# Reading the interface between a minibinder and YigI

The surface in question belongs to YigI, a bacterial medium/long-chain acyl-CoA thioesterase. It consists mostly of β-strands, with hydrophobic and charged side chains mixed together, and a short loop carrying a serine and a lysine. A 64-residue minibinder covers it with two helices. Every structure and outcome here is computed, and none is measured.

The target sequence: MRQQEPGHKSQTDIDTRLEIVREVHGRLPFNQFLGLKVEHLRTDSAAYSFSMKDVLLGNSTRRMLHGGVISAVLDAIGGIAATASAMERLHDADREEIVRRIARMGTIDMRVDYLRPGSGERFLATATMLRTGSKVAVARMELKNEEGLLIAVGMGAFLIG

The starting binder: MEEWQREYVVRRLEEFAEMAGIELGEDIDPDDADNLAILAEALAEFRGFDPDDVDAVLEEVLSR

Computed backbone of the complex, before any changes:
Amino acid sequence: MRQQEPGHKSQTDIDTRLEIVREVHGRLPFNQFLGLKVEHLRTDSAAYSFSMKDVLLGNSTRRMLHGGVISAVLDAIGGIAATASAMERLHDADREEIVRRIARMGTIDMRVDYLRPGSGERFLATATMLRTGSKVAVARMELKNEEGLLIAVGMGAFLIG
Amino acid sequence: MEEWQREYVVRRLEEFAEMAGIELGEDIDPDDADNLAILAEALAEFRGFDPDDVDAVLEEVLSR
Repeated sequence: MRQQEPGHKSQTDIDTRLEIVREVHGRLPFNQFLGLKVEHLRTDSAAYSFSMKDVLLGNSTRRMLHGGVISAVLDAIGGIAATASAMERLHDADREEIVRRIARMGTIDMRVDYLRPGSGERFLATATMLRTGSKVAVARMELKNEEGLLIAVGMGAFLIG
Repeated sequence: MEEWQREYVVRRLEEFAEMAGIELGEDIDPDDADNLAILAEALAEFRGFDPDDVDAVLEEVLSR
């Protein structure tokens, strides 16, 4: 007769929880529209890459990213980084609970500094966590092109609990 | 600090408390107070407000 351990819970390890985050964010239609690809995802940092597409242009003559695309990408990388940072505390949660918690997360406030034109053909967005509380997380975000040009910097605060 | 800055910080902290299920008041859960402080510090930084003024607003919000 098989015995279930007393107090057994459907636990997930951190790598499994981060994979759920990657899957949930990867299914978002807007992230798919932007063409975001996860380069890495950790509890303290994350990176997306994407390629220039005509639909992302804000200045077609100079072939520069729309300012709104820049801010959307910074929001996306800050959001997934904050979501990933929240997974550190969820060692007792099963998949269903993790998905429900991700659905309630969102951006509280964000600041974007547009430093240089969004020129280039390939872009890297990165986020580093500055603070992660039980209910709010704060991140710093950057966007660079393939030559390392720093296009924009952001700071964001995210609801995570 | 200017009145509009105070009103901005108050509104943002109260909206966050509502969204996060935080009950404000003198018996506030210390963990909840810490999360409000994290947000207050971030708002001061994002908007260039005086941190001491924002701390005073935070204390006001915590004491509702």

In the starting model, the binder's first helix lies near target residues I108, D109 and L159. Its second helix runs from the target's S134–K135 loop across V136 and V138 to R111 and M155. Each variant adds one mutation to the incumbent, the best design so far, and is compared with it.

## L43F

Bottom line on L43F: predicted binding is essentially unaffected. Binder L43, in the second helix, rests against target D109, and phenylalanine does the same. A few contacts fade elsewhere, with target K135, V136 and V138. A larger hydrophobic group probably has little to gain beside a charged aspartate. The starting design remains the incumbent.

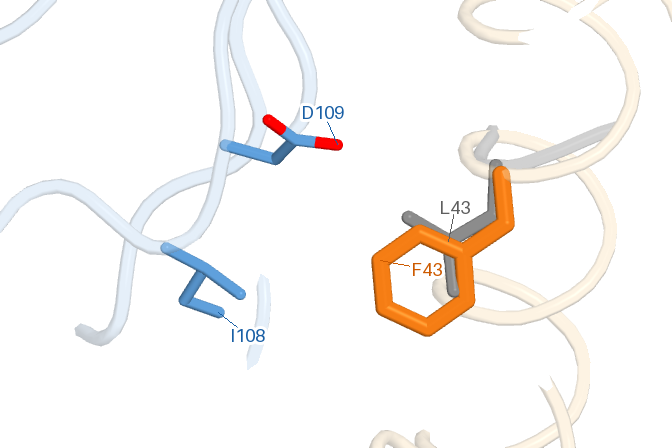
L43F beside target I108 and D109, with the old side chain in gray, the new one in orange and target residues in blue. Each close-up shows one of several predicted models, with close polar atoms joined by dashes; a bond that most other predictions lack is treated as absent in the text.

## I22N

The I22N variant is predicted to bind the target far worse. Binder I22 sits in the loop between the helices and leans on target K135. With asparagine there, the binder cannot be placed reliably, so there are no new contacts to read. Lysine has a long hydrocarbon stem beneath its charge, and isoleucine plausibly covers it in a way that a polar amide cannot. I22 stays.

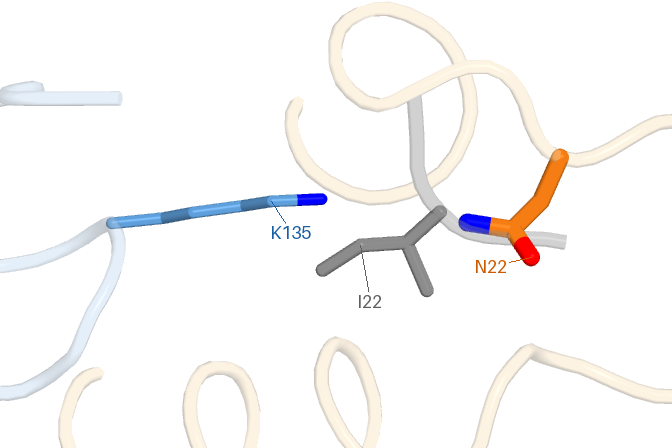
I22N near target K135.

## D31H

With D31H, the binder may well hold the target less avidly. Binder D31, early in the second helix, hydrogen-bonds to target S134, whereas histidine finds no lasting partner. The bond from binder R12 to the backbone of target I108 also disappears. A compact carboxylate is a good acceptor for a serine hydroxyl, and the bulkier ring probably misses that geometry. The aspartate is retained.

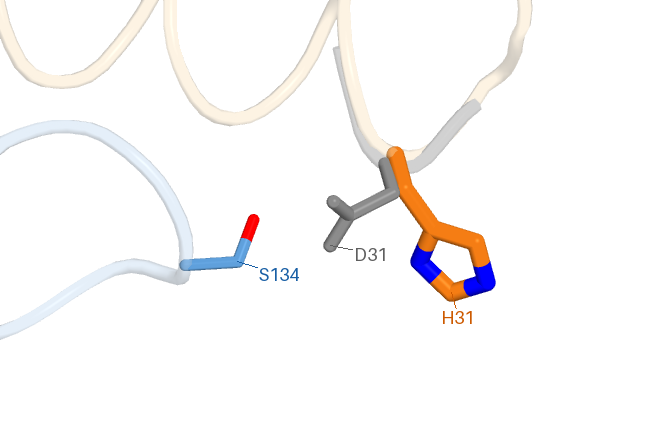
D31H near target S134.

## R12K

Carrying R12K, the binder is predicted to bind better than the incumbent. Binder R12, in the first helix, donates a hydrogen bond to the backbone of target I108, and lysine keeps both that bond and the positive charge. Its smaller tip may fit more comfortably, but the contacts themselves do not explain the gain. This variant becomes the incumbent.

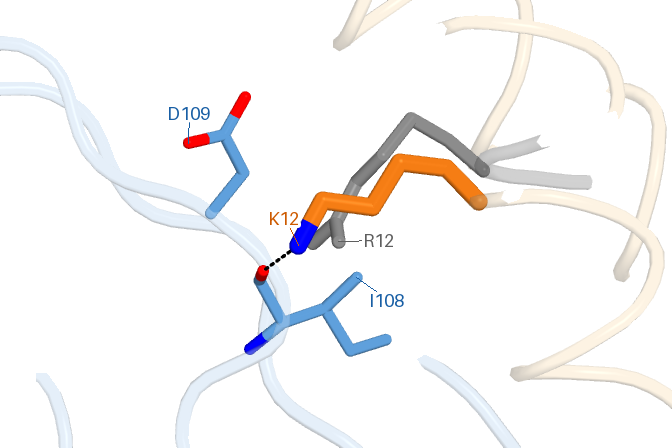
R12K beside target I108 and D109.

## N35T

With N35T in place, predicted binding is far weaker than for the incumbent. Binder N35, in the second helix, hydrogen-bonds to the backbone of target S134, K135 and V136. It also bonds to S134 itself and nestles against K135 and V136. The threonine variant yields no trustworthy arrangement of the complex. An amide can donate and accept hydrogen bonds through separate groups, which threonine's shorter side chain and lone hydroxyl probably cannot reproduce. N35 stays.

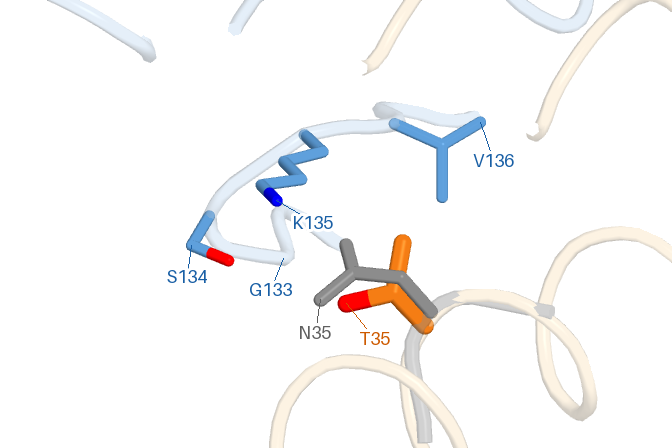
N35T, laid onto the earlier design's pose, with target G133, S134, K135 and V136.

## E41N

Bottom line on E41N: little change in predicted binding. Binder E41, in the second helix, forms a salt bridge with target R131. The shorter, neutral asparagine keeps no regular contact with the target. Salt bridges often contribute less than they appear to, because water also solvates both charges well, and that may be the case here. The incumbent stands.

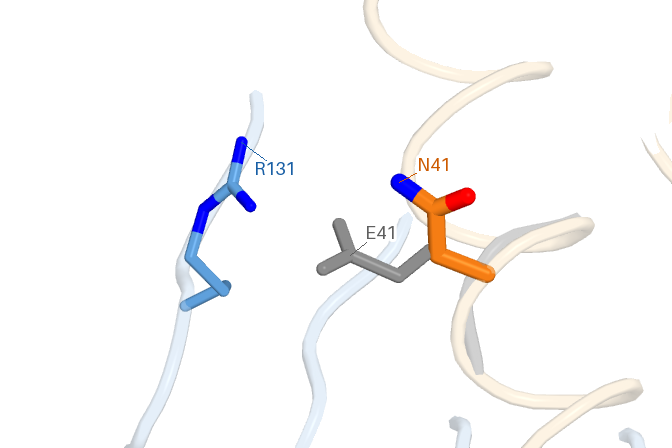
E41N near target R131.

## F46M

The F46M variant comes out as the better binder in the prediction. Binder F46, late in the second helix, lies across target D109, M110, R111, M155, G156 and A157. Methionine keeps all of these except A157, and its backbone now hydrogen-bonds to R111. Next door, binder R47 gains a bond to the backbone of target M110.

A flexible side chain may let this end of the helix settle against the strands more favorably than a rigid ring does. The incumbent now carries both R12K and F46M.

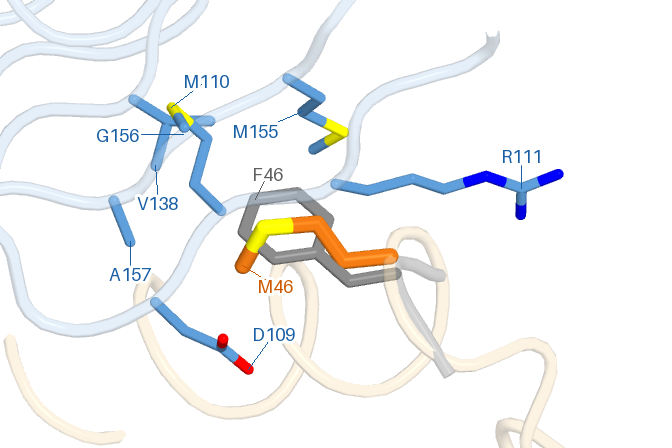
F46M among target D109, M110, R111, V138, M155, G156 and A157.

## N35F

With N35F, the binder is expected to hold the target far less avidly. The asparagine's bonds to target S134, K135 and V136 need polar atoms, and a phenyl ring has none. No dependable model of the complex emerges. As with threonine, the likely problem is the loss of those bonds, here perhaps compounded by bulk. The mutation is dropped.

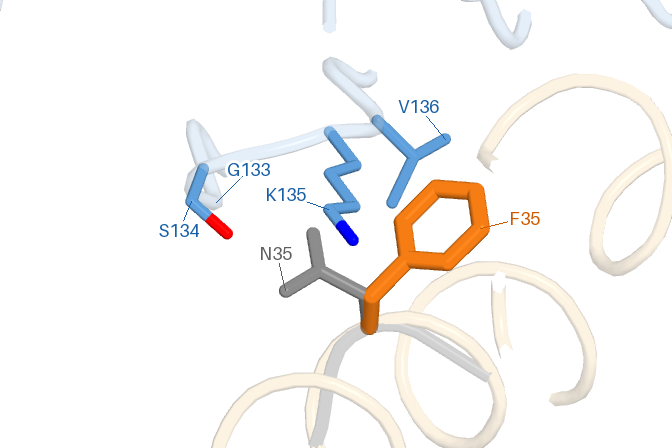
N35F, laid onto the earlier design's pose, with target G133 through V136.

## Y8G

Carrying Y8G, the binder is predicted to bind much like the incumbent. Binder Y8, in the first helix, hydrogen-bonds to target D109, and glycine has no side chain to offer. Binder K12 gains a packing contact with target I108, while binder R47 loses its bond to the M110 backbone. Either the tyrosine contributes little or these shifts offset one another. With no gain, Y8 is kept.

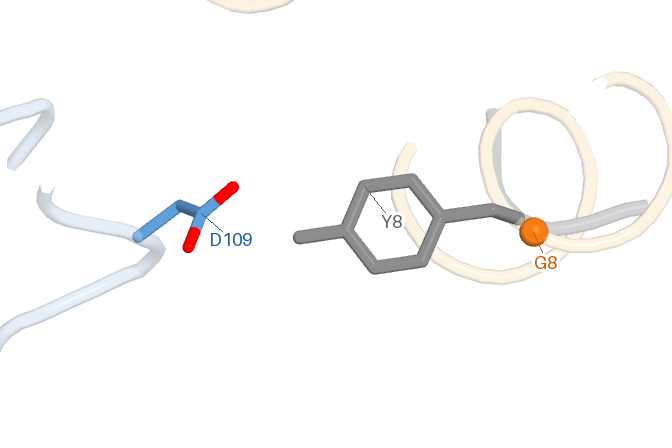
Y8G near target D109.

## I22E

With I22E in place, modelled binding is weaker than for the incumbent. A glutamate near target K135 might seem set up for a salt bridge, yet it makes no persistent contact where isoleucine touched the lysine. Binder A20 also loses its backbone hydrogen bond and packing with K135, and binder F16 loses touch with target I108. Together with I22N, this suggests that the position needs a hydrophobic side chain that supports its neighbors. Isoleucine stays.

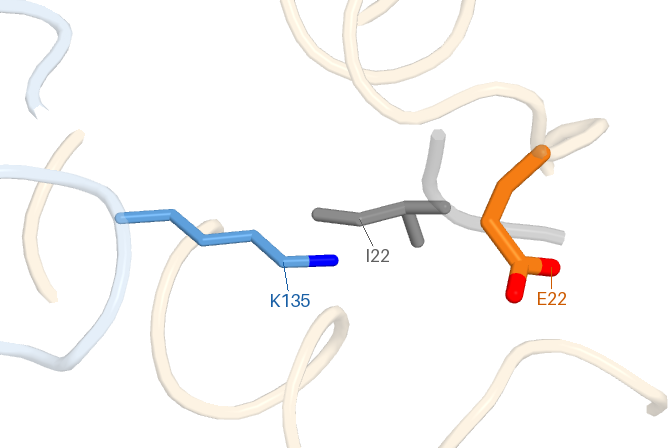
I22E near target K135.

## E45L

Bottom line on E45L: predicted binding stays about level. Binder E45, in the second helix, rests on target M155, as does leucine, while binder L43 loses contact with target D109. Leucine looks the more natural partner for methionine, but glutamate's own methylene groups may already supply what this contact can give. The incumbent is unchanged.

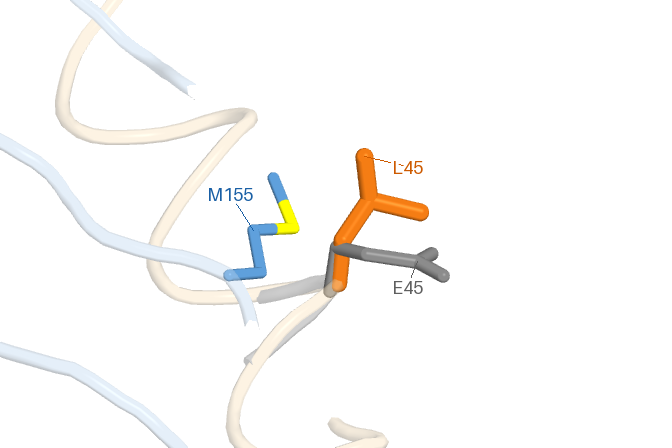
E45L beside target M155.

## D32W

The D32W variant is predicted to bind the target worse. Binder D32, early in the second helix, forms a salt bridge with target K135, and tryptophan merely lies against that lysine. Binder D31 picks up a salt bridge to K135, but binder F16 and A20 lose their contacts with it, including the A20 backbone bond. The aspartate may therefore hold the lysine where several binder residues can reach it, or the large indole may displace it. D32 is retained.

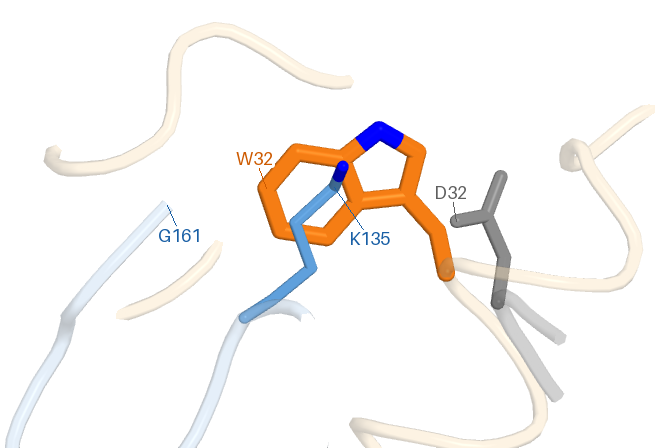
D32W with target K135 and G161.

## N35L

With N35L, the prediction is for far less avid binding, and the binder's position on the target is left uncertain. Leucine is close to asparagine in size and branches at the same carbon, but cannot make its hydrogen bonds to target S134, K135 and V136. This comparison points to polar chemistry as the requirement, since a similar shape is not enough. N35 stays.

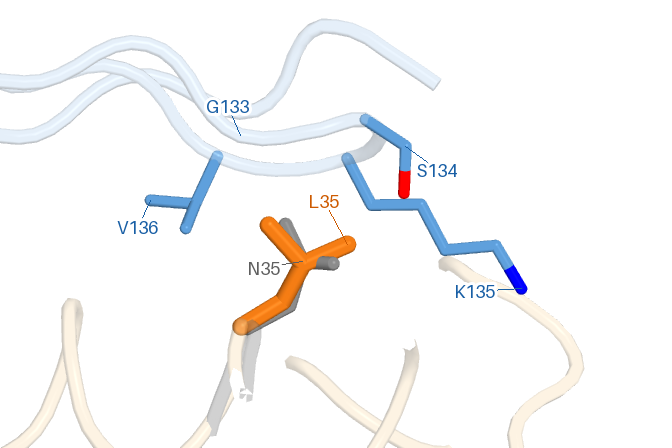
N35L, laid onto the earlier design's pose, with target G133 through V136.

## N35T alongside R12K and F46M

Carrying N35T, now on a background that includes F46M, the binder is again predicted to bind far worse than the incumbent. This time there is a model to inspect. Threonine touches target V136 but makes none of the asparagine's hydrogen bonds. Binder M19 also loses target L159, and binder A20 no longer packs against K135. The loss thus reaches the first helix, which suggests that N35 helps seat the whole binder. The mutation is dropped.

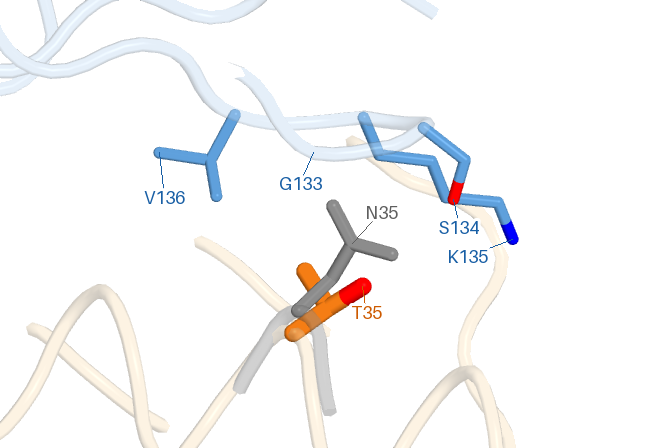
N35T beside target G133, S134, K135 and V136.

## R47A

With R47A in place, predicted binding is about the same as for the incumbent. Binder R47, in the second helix, has a salt bridge to target D109 and a bond to the M110 backbone. Alanine only grazes target R111, and binder L43 loses contact with D109. The arginine's bonds appear dispensable, so its new bond to M110 is unlikely to be the whole explanation for the F46M gain. The incumbent keeps R47.

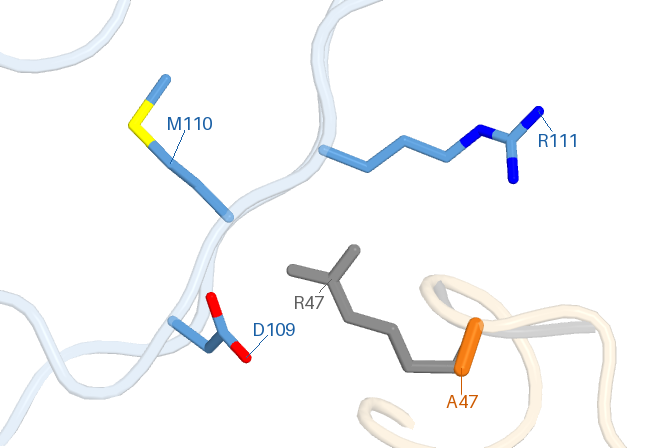
R47A near target D109, M110 and R111.

## F16I

Bottom line on F16I: no clear change in predicted binding. Binder F16, in the first helix, spans target I108, K135, V136 and L159, while isoleucine reaches only I108. Binder N35 gains contact with target G133 and loses its packing against V136, and binder K12 stops leaning on D109. The contacts do not explain why so much packing can go at so little cost. F16 is kept.

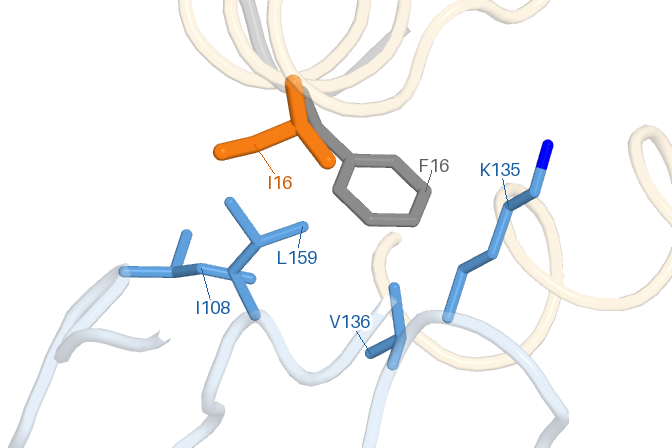
F16I among target I108, K135, V136 and L159.

## N35Y

The N35Y variant is predicted to bind far worse, and its complex cannot be modelled with confidence. Tyrosine can hydrogen-bond, but its hydroxyl sits at the far end of a large ring. It probably overshoots the backbone of target S134, K135 and V136, which asparagine meets at close range. The incumbent stands.

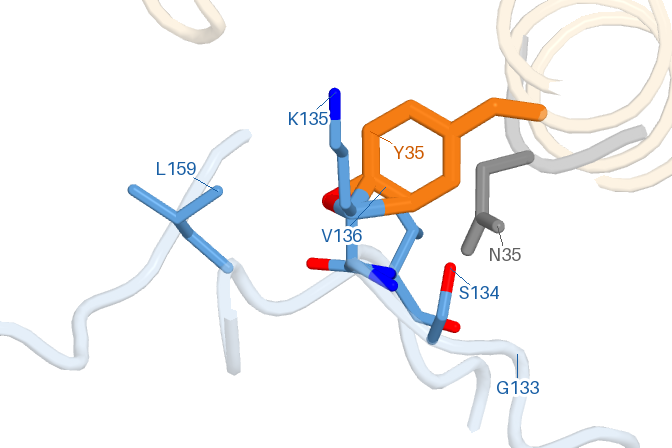
N35Y, laid onto the earlier design's pose, with target G133 through V136 and L159.

## N35R

With N35R, the binder is expected to hold the target far less avidly, again without a reliable placement. Arginine is rich in hydrogen-bond donors, but it is long, offers no side-chain acceptor and brings positive charge close to target K135. Like the other replacements, it probably cannot recreate the asparagine's bonds to the loop and V136. N35 is retained.

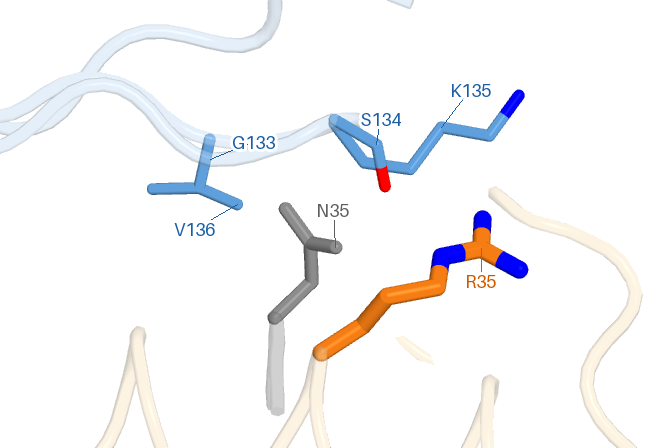
N35R, laid onto the earlier design's pose, with target G133 through V136.

## What this target wants from a binder

The best design carries R12K and F46M. It is predicted to bind better than the starting design, and its interface is modelled with confidence.

Its sequence: MEEWQREYVVRKLEEFAEMAGIELGEDIDPDDADNLAILAEALAEMRGFDPDDVDAVLEEVLSR

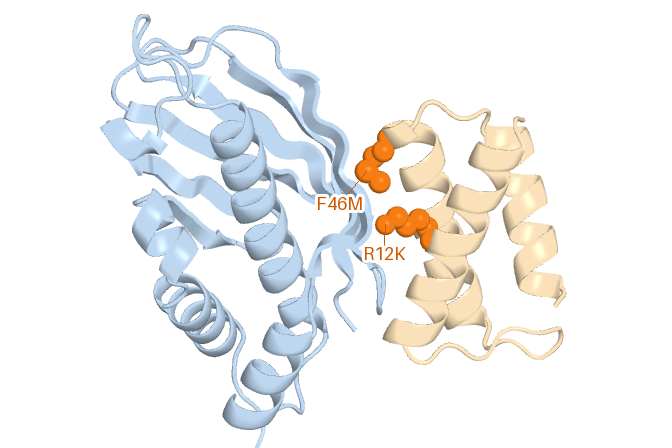
The final complex, with the target in pale blue, the binder in pale orange and the side chains that differ from the start as orange spheres.

Above all, the predictions favor a close match to target S134, K135 and V136. Binder position 35 needs asparagine's compact amide facing that backbone, as every replacement tried is far worse. Around it, they favor aspartate at binder position 31 for S134, aspartate at 32 for K135, and hydrophobic isoleucine at 22 against the same lysine.

Along the target's strands, they prefer lysine to arginine at binder position 12, beside I108, and methionine to phenylalanine at 46, over D109 through R111 and M155. Binder positions 8, 16, 41, 43, 45 and 47 each tolerate the one substitution tried, although those changes have not been combined.

The predictions argue against replacing N35, putting polar side chains at position 22, or swapping the aspartates at 31 and 32 for bulky rings.